# Substitutions in an antibody Fv against acylphosphatase

The target is acylphosphatase from Pseudomonadota: MSEHRSVAIIVRGRVQGVGYRAWTKGVAEARGLAGTVRNRQDGSVEAHLAGPAEAVAAVIEACRQGPPGARVEDLTVSDRAASSPAAGTRGVQILPTA

The starting Fv, numbered sequentially along each chain: VH: QVQLQESGPGLVKPSETLSLTCTVSGGSINNPGGLWGWIRQPPGKGLEWIGSIGSGGLTNYNPSLKSRVTISVDTSKNQFSLKMNSMTAADTAVYYCAREEVVQADSDDDSYVGALVYWGQGTLVTVSS VL: QSALTQPPSVSGAPGQRVAISCTGSSANIGAGSRVHWYQQLPRTAPKLLIYGTSSRASGVPDRFSGSQSGTSASLVITGLQPEDEADYFCQSNDYSLLTTVFGTGTKVTVL

The predicted pose of the binder on its target:
Amino acid sequence: MSEHRSVAIIVRGRVQGVGYRAWTKGVAEARGLAGTVRNRQDGSVEAHLAGPAEAVAAVIEACRQGPPGARVEDLTVSDRAASSPAAGTRGVQILPTA
Amino acid sequence: QVQLQESGPGLVKPSETLSLTCTVSGGSINNPGGLWGWIRQPPGKGLEWIGSIGSGGLTNYNPSLKSRVTISVDTSKNQFSLKMNSMTAADTAVYYCAREEVVQADSDDDSYVGALVYWGQGTLVTVSS
Amino acid sequence: QSALTQPPSVSGAPGQRVAISCTGSSANIGAGSRVHWYQQLPRTAPKLLIYGTSSRASGVPDRFSGSQSGTSASLVITGLQPEDEADYFCQSNDYSLLTTVFGTGTKVTVL
Repeated sequence: MSEHRSVAIIVRGRVQGVGYRAWTKGVAEARGLAGTVRNRQDGSVEAHLAGPAEAVAAVIEACRQGPPGARVEDLTVSDRAASSPAAGTRGVQILPTA
Repeated sequence: QVQLQESGPGLVKPSETLSLTCTVSGGSINNPGGLWGWIRQPPGKGLEWIGSIGSGGLTNYNPSLKSRVTISVDTSKNQFSLKMNSMTAADTAVYYCAREEVVQADSDDDSYVGALVYWGQGTLVTVSS
Repeated sequence: QSALTQPPSVSGAPGQRVAISCTGSSANIGAGSRVHWYQQLPRTAPKLLIYGTSSRASGVPDRFSGSQSGTSASLVITGLQPEDEADYFCQSNDYSLLTTVFGTGTKVTVL
């Protein structure tokens, strides 16, 4: 049984207009994570991910590279209190830009 | 327009290391909009992705080849390279370098995808004693 | 899945319609990873034909079209012409392996 982990991730650099959100959704869901991903108006990408701690760690490391065309200059991770995604959702949702 | 050209030996002995170089012209190797990749095709067979290298020198390799493969960039020569150790007859193939670029498939903000837009002409590498 | 599955060959007479399937898994096409198609004429490098499921690359005639649904994608050639005789490969990303995967390839023969 893997320990559960919940994180907020902010990715900065050349990370919008490169398919970062769709890529993050695919990579996170392939590892059984739930959460959200969105563009921020300051040019960064924000993700909230929850699931097995090993899977969360693996997705964080993948996000340091990102999809083709991404240039990640900074990635910050903040652990969060354990929380469940909204009932009835099992994946990662792309949210409107905020 | 970006053009790619492979160079290197056409014949490699078993157990030796393959070393190929891709020269990029009509554009900079430092272009941040994508990845530089290597793909191979055994004679009469399909395409196999070997790996790629992007901004900051980050590499991603086919897991089945990862233990034997190194991709690197020489920015001063506008080139990127493939080294593959421990070659065997099964590694005989045409080797292509390619550029994966970010393209927008439709007007949706989420439609950015990477596609292999530019390919070199390929170079046959035969592994034989 | 180490490769996307395509039929080994399809054929048609000039003017006819042929379709090429490309079947993946829940880790690639089924996860929404968009499919690209490459045309490889004999003894040449592959050339990008369709990207992002359905967008034609520059210079590609509108008789080539692509679509994607579920775990599969399809390339359709209408008005088949002799110059369409080539090998066709699909390609997608695999989010589980963090890799690029190609289809097994389909030889199109014009009768």

All structures and outcomes here come from computation, not from measurement.

## Light-chain Y95N

Light-chain Tyr95 rests against the target's helical Trp23, Gly26 and Val27, and its backbone hydrogen-bonds to Arg31. With asparagine here, predicted affinity falls sharply. No reliable binding pose emerges, perhaps because a small amide cannot cover the surface that the ring did.

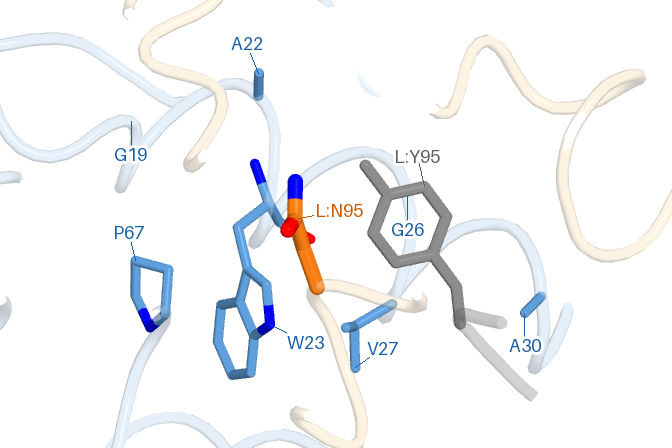
Light-chain Y95N overlaid on the parent's pose, with the old side chain gray, the new one orange and target residues, including Trp23 and Val27, blue. Throughout, dashed lines are the polar contacts of just the one model drawn; the discussion ignores those that don't recur across predictions.

## Heavy-chain N60W and Q104G

Heavy-chain Asn60 grazes target Gln65, while Gln104 has no consistent target contact. The pair of substitutions is strongly disfavored by the calculation. The complex cannot be modelled confidently, and this design alone cannot separate their effects.

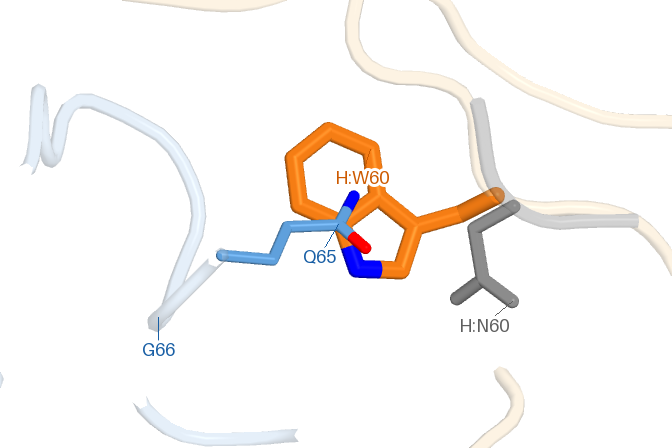
Heavy-chain N60W overlaid on the parent's pose beside target Gln65 and Gly66.

## Heavy-chain V102I

Heavy-chain Val102 lightly touches target Gly17, Val18, Pro68 and Gly69. Isoleucine is predicted to impair binding severely. There may be no room for an extra carbon against these loops, though the pose is too uncertain to tell.

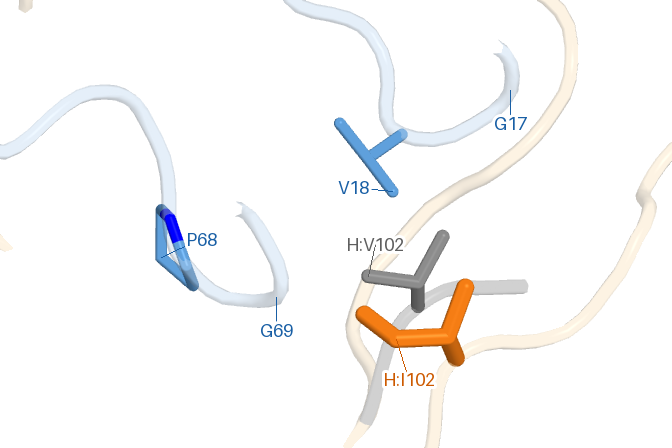
Heavy-chain V102I near target Val18 and Pro68.

## Heavy-chain N60W

This design changes only heavy-chain Asn60, at the edge of target Gln65. Predicted binding is greatly reduced, with no dependable pose. Tryptophan alone is therefore enough to upset the starting design, possibly through its bulk.

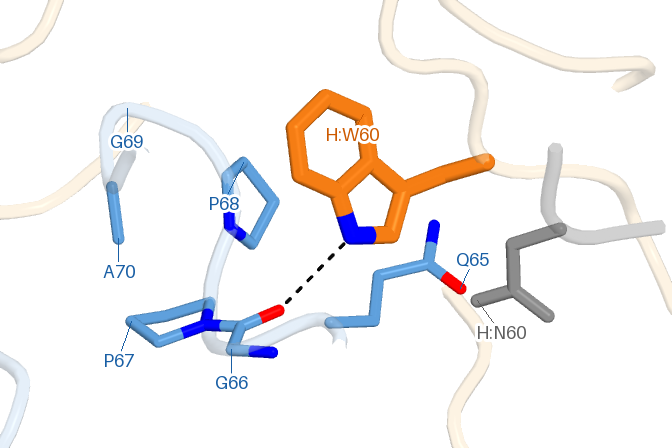
Heavy-chain N60W beside target residues Gln65 to Ala70.

## Light-chain N93Y and S96H

Light-chain Asn93 makes no lasting target contact, and the backbone of Ser96 hydrogen-bonds to target Arg31. With both replaced, predicted affinity rises, and this design becomes the parent.

Tyr93 packs against and hydrogen-bonds to target Trp23, while His96 keeps the backbone bond. The pose also shifts: the heavy-chain Thr59 backbone bonds to target Gln65, while heavy-chain Pro32 and Glu100 leave target Arg14 and Pro68, respectively. The new aromatic contact plausibly helps, but neither substitution is tested alone.

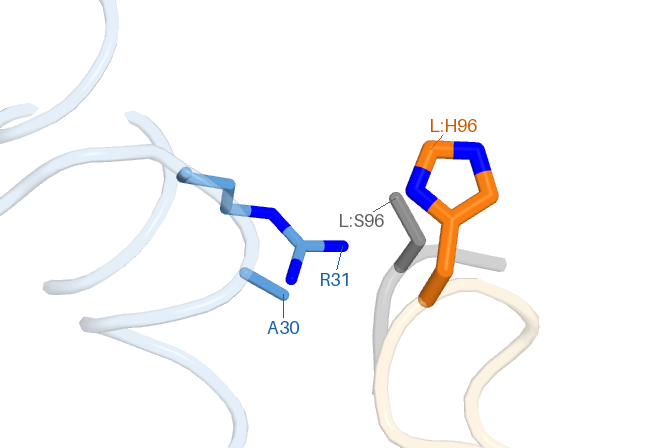
Light-chain S96H beside target Ala30 and Arg31.

## Heavy-chain V113I and light-chain Y95K

Heavy-chain Val113 has no regular target partner, whereas light-chain Tyr95 still covers target Trp23, Gly26 and Val27. Predicted affinity decreases steeply, and no trustworthy pose remains. Trading the ring for a flexible, charged side chain is the likelier cause, although V113I may contribute.

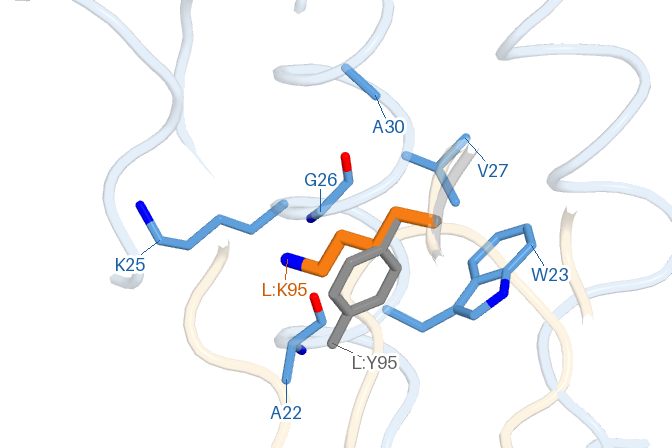
Light-chain Y95K overlaid on the parent's pose near target Trp23, Gly26 and Val27.

## Heavy-chain L58I

Heavy-chain Leu58 only brushes target Gln65 and Ala70. Its isomer isoleucine is favored by the calculation and is carried forward. Ile58 packs against target Arg71, suggesting that branching closer to the backbone puts its nonpolar surface in a more useful place.

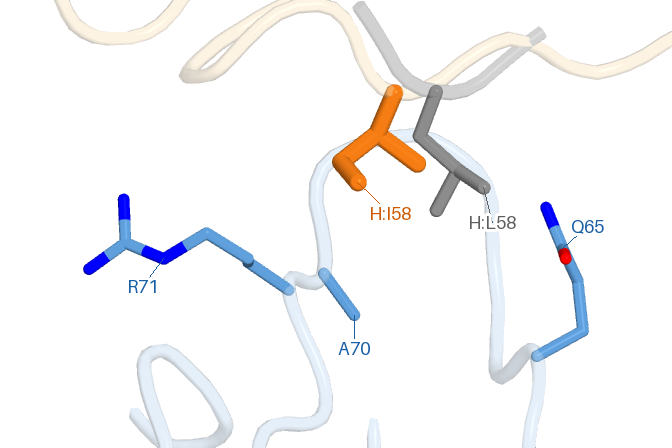
Heavy-chain L58I among target Gln65, Ala70 and Arg71.

## Light-chain Y95T

Threonine replaces the light-chain Tyr95 ring that lies on target Trp23, Gly26 and Val27. Predicted binding is much reduced. Thr95 retains Gly26, Val27 and the backbone bond to Arg31 but loses Trp23, and heavy-chain Asn60 loses its packing on target Pro68. Reaching Trp23 appears to be an important part of the tyrosine's job.

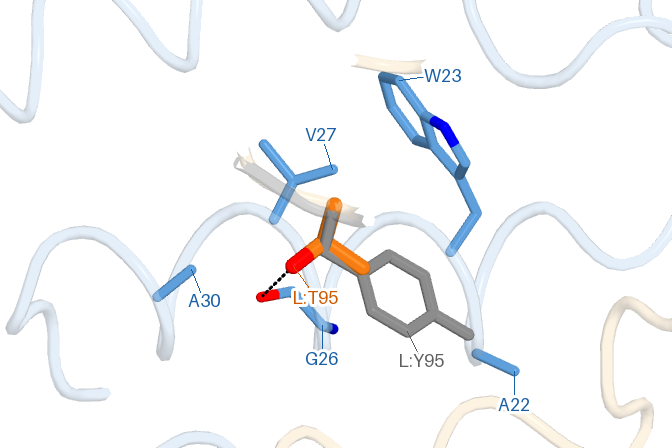
Light-chain Y95T with target Trp23, Gly26 and Val27.

## Heavy-chain I58F and Y112E

In the parent, heavy-chain Ile58 contacts target Arg71, and heavy-chain Tyr112 lies against target Pro67 and Pro68. Together the substitutions are predicted to impair binding. Phe58 still meets Arg71, but Glu112 makes no stable contact. A carboxylate is a poor partner for proline rings, which may explain the decline, though the two effects are not separated.

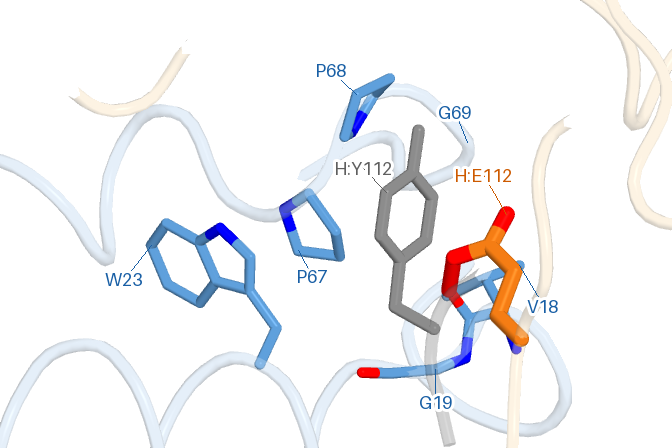
Heavy-chain Y112E near target Pro67 and Pro68.

## Heavy-chain N60W on the current parent

Heavy-chain Asn60 now hydrogen-bonds to target Gln65 and packs against Pro68. With tryptophan, predicted affinity increases, giving a new parent.

Trp60 spreads across target Gln65, Pro67, Pro68, Gly69 and Ala70 and hydrogen-bonds to the Gly66 backbone. Heavy-chain Val102 also settles against target Val18. A loop rich in glycine and proline offers accessible backbone and nonpolar rings, a likely match for a flat indole with an NH donor. The same substitution is strongly disfavored in the starting design, so the intervening changes, perhaps through the shifted pose, seem to make room for it.

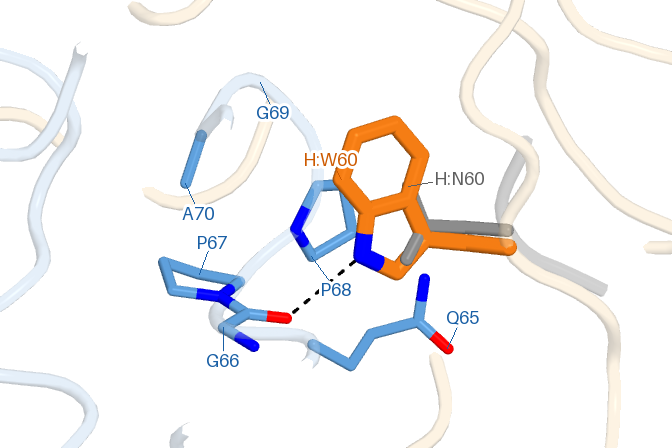
Heavy-chain N60W alongside target residues Gln65 to Ala70.

## Heavy-chain S55L

Heavy-chain Ser55 hydrogen-bonds to target Arg71. With leucine, predicted binding is essentially unchanged, and the parent stays. The hydrogen bond disappears, as does the contact between heavy-chain Val102 and target Val18. The contacts do not explain why these losses cost so little.

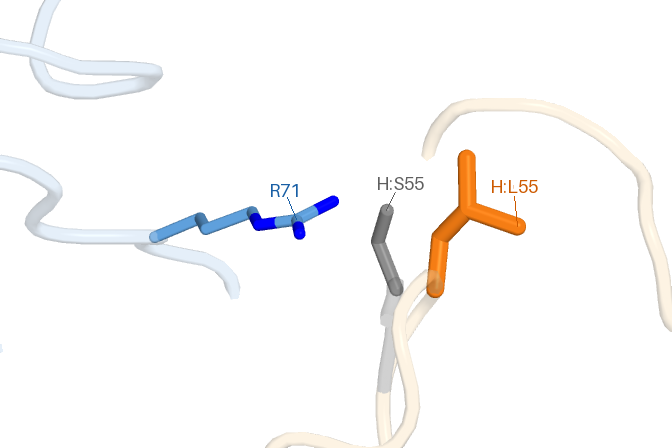
Heavy-chain S55L near target Arg71.

## Light-chain L98D

Light-chain Leu98 makes a hydrophobic contact with target Val27. The calculation strongly disfavors aspartate. Asp98 forms a salt bridge with target Arg31, but the Val27 packing goes, along with the hydrogen bond from light-chain Tyr93 to target Trp23. The charge pair probably cannot repay those losses and the cost of stripping water from a carboxylate.

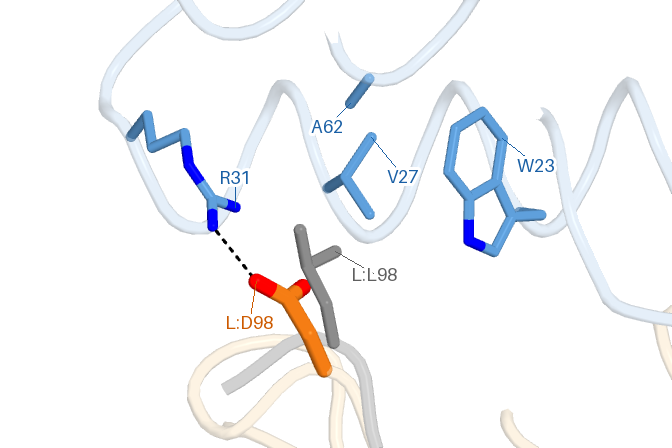
Light-chain L98D with target Trp23, Val27 and Arg31.

## Heavy-chain G34D and W60N

Heavy-chain Gly34 has no persistent target contact, while Trp60 spans target Gln65 to Ala70. Predicted affinity falls a long way. Asp34 finds no partner, and Asn60 manages only a hydrogen bond to Gln65 and packing on Pro68. A new bond from heavy-chain Asp110 to the target Gly19 backbone does not compensate. Lost loop coverage likely matters, though G34D may add a penalty.

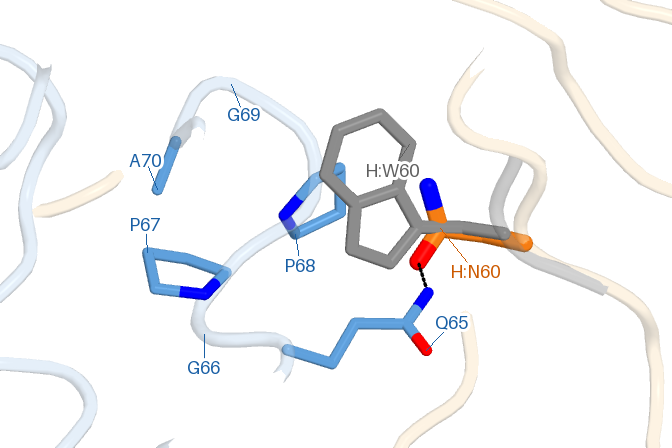
Heavy-chain W60N beside target residues Gln65 to Ala70.

## Heavy-chain I58W

Heavy-chain Ile58 sits against target Arg71. Tryptophan leaves predicted binding about the same, so isoleucine is retained. Trp58 reaches target Val72 as well as Arg71, suggesting that this site accepts extra bulk without rewarding it.

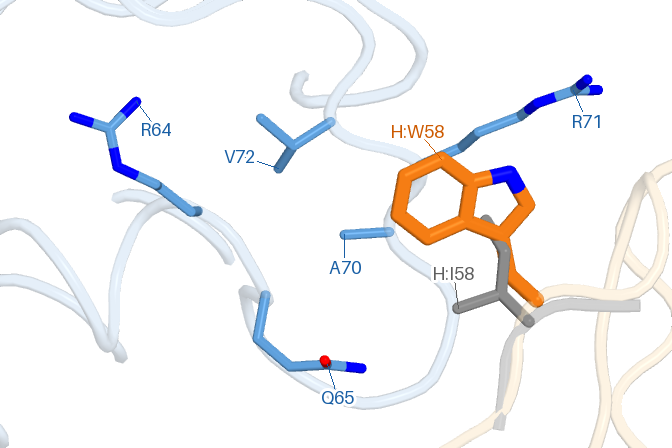
Heavy-chain I58W near target Arg71 and Val72.

## Light-chain Y95S

Serine takes the place of light-chain Tyr95, the partner of target Trp23, Gly26 and Val27. Predicted affinity decreases drastically, and the pose becomes uncertain. As with threonine, a hydroxyl on a short side chain seems no substitute for the ring.

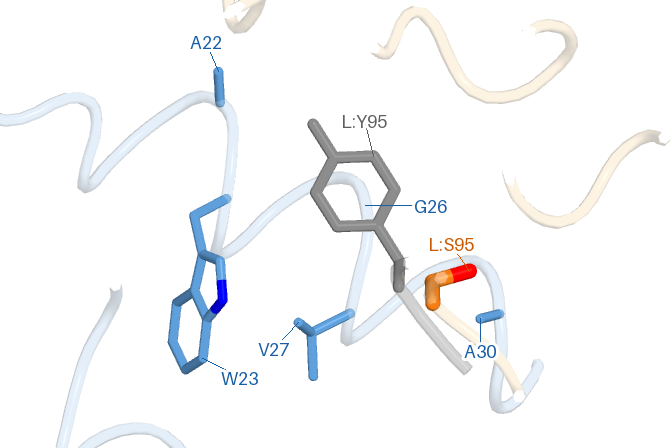
Light-chain Y95S overlaid on the parent's pose near target Trp23, Gly26 and Val27.

## Heavy-chain G33S and light-chain L98F

Heavy-chain Gly33 skims target Arg14, and light-chain Leu98 leans on target Val27. This design is disfavored by the calculation. Ser33 remains marginal, while Phe98 contacts target Trp23, Val27, Arg31 and Ala62. The wider contact does not explain the result; crowding by the ring or lost glycine flexibility could be responsible.

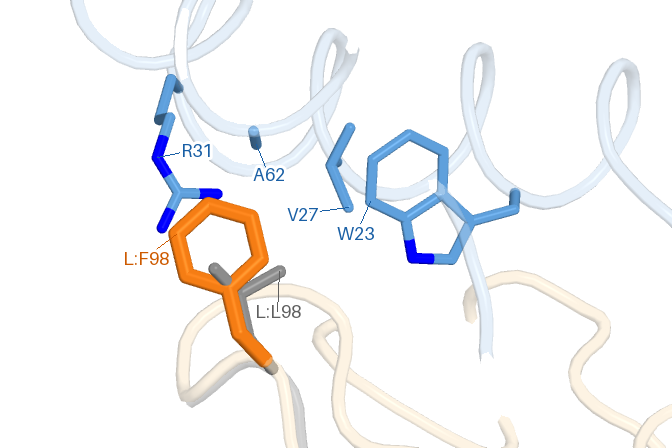
Light-chain L98F among target Trp23, Val27, Arg31 and Ala62.

## Heavy-chain G33L and L35R

Heavy-chain Gly33 just reaches target Arg14, while heavy-chain Leu35 packs against target Pro68 and Gly69. The combination is predicted to impair binding greatly. Leu33 gains nothing, and Arg35 keeps only Pro68. Heavy-chain Trp60 loses target Gly69 and Ala70, and heavy-chain Val102 loses target Val18. A long, charged arginine may disturb the packing around this loop, although G33L could share the blame.

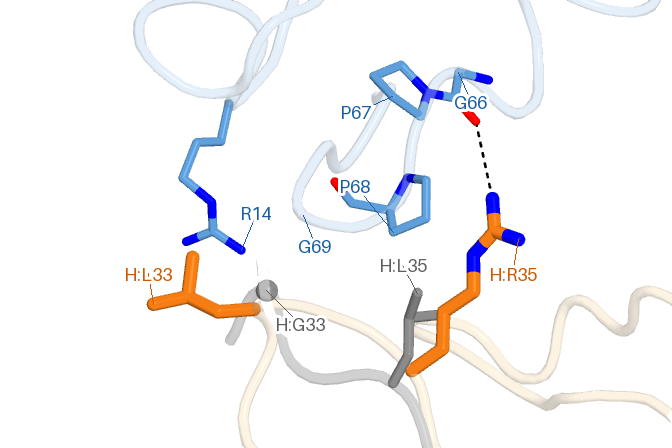
Heavy-chain G33L and L35R near target Arg14, Pro68 and Gly69, with the parent overlaid on the new pose.

## Heavy-chain D110N and S111N

Heavy-chain Asp110 forms a salt bridge with target Arg21, and heavy-chain Ser111 has no firm target contact. Predicted binding is roughly unchanged, and the parent is kept. Asn110 packs against target Ala22, Asn111 hydrogen-bonds to the target Gly17 backbone, and the heavy-chain Asp109 backbone bonds to Arg21. These gains may offset the lost salt bridge.

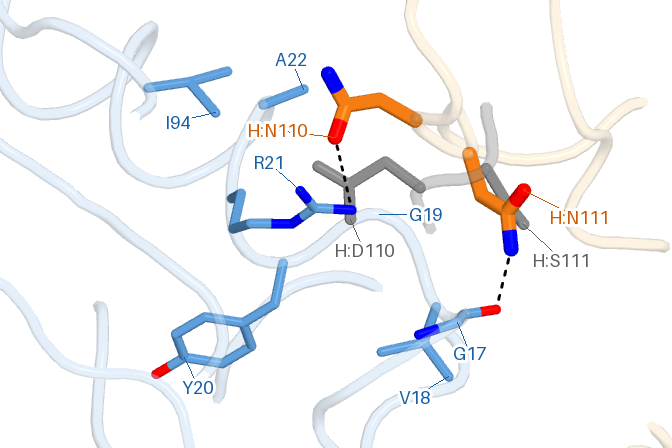
Heavy-chain D110N and S111N near target Gly17, Arg21 and Ala22.

## The final design and what the target wants

The best design carries light-chain N93Y and S96H with heavy-chain L58I and N60W, and its predicted binding is greatly improved over the start.

Its sequence: VH: QVQLQESGPGLVKPSETLSLTCTVSGGSINNPGGLWGWIRQPPGKGLEWIGSIGSGGITWYNPSLKSRVTISVDTSKNQFSLKMNSMTAADTAVYYCAREEVVQADSDDDSYVGALVYWGQGTLVTVSS VL: QSALTQPPSVSGAPGQRVAISCTGSSANIGAGSRVHWYQQLPRTAPKLLIYGTSSRASGVPDRFSGSQSGTSASLVITGLQPEDEADYFCQSYDYHLLTTVFGTGTKVTVL

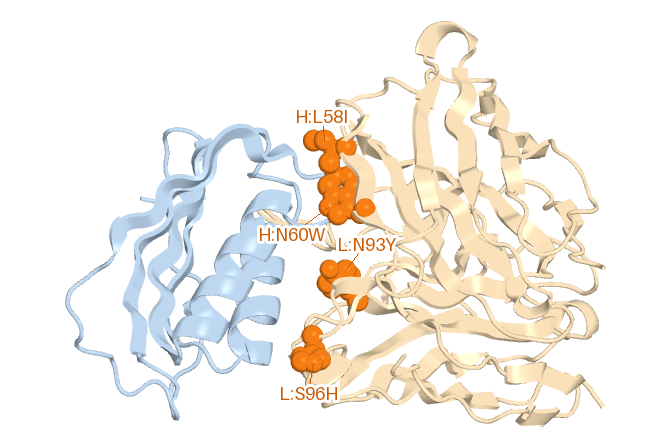
The final complex, with the target pale blue, the binder pale orange and the substituted side chains as orange spheres.

On the target helix bearing Trp23 and Val27, the predictions favor aromatic and nonpolar cover from the light chain. That means tyrosine at 95, leucine at 98, and Tyr93 introduced together with His96. The backbones at 95 and 96 hydrogen-bond to target Arg31.

Along target Gln65 to Arg71, they favor heavy-chain leucine at 35, isoleucine or tryptophan at 58, and tryptophan at 60, the last only in a parent carrying the earlier accepted substitutions. Heavy-chain Val102 adds packing on target Val18. The polar contacts of heavy-chain Ser55 and Asp110 look replaceable.

The calculations argue against small or charged residues at light-chain 95, aspartate at light-chain 98 and, at least in the starting design, isoleucine at heavy-chain 102. Paired substitutions also suggest keeping charge away from the target's Pro67 and Pro68, at heavy-chain positions 35 and 112.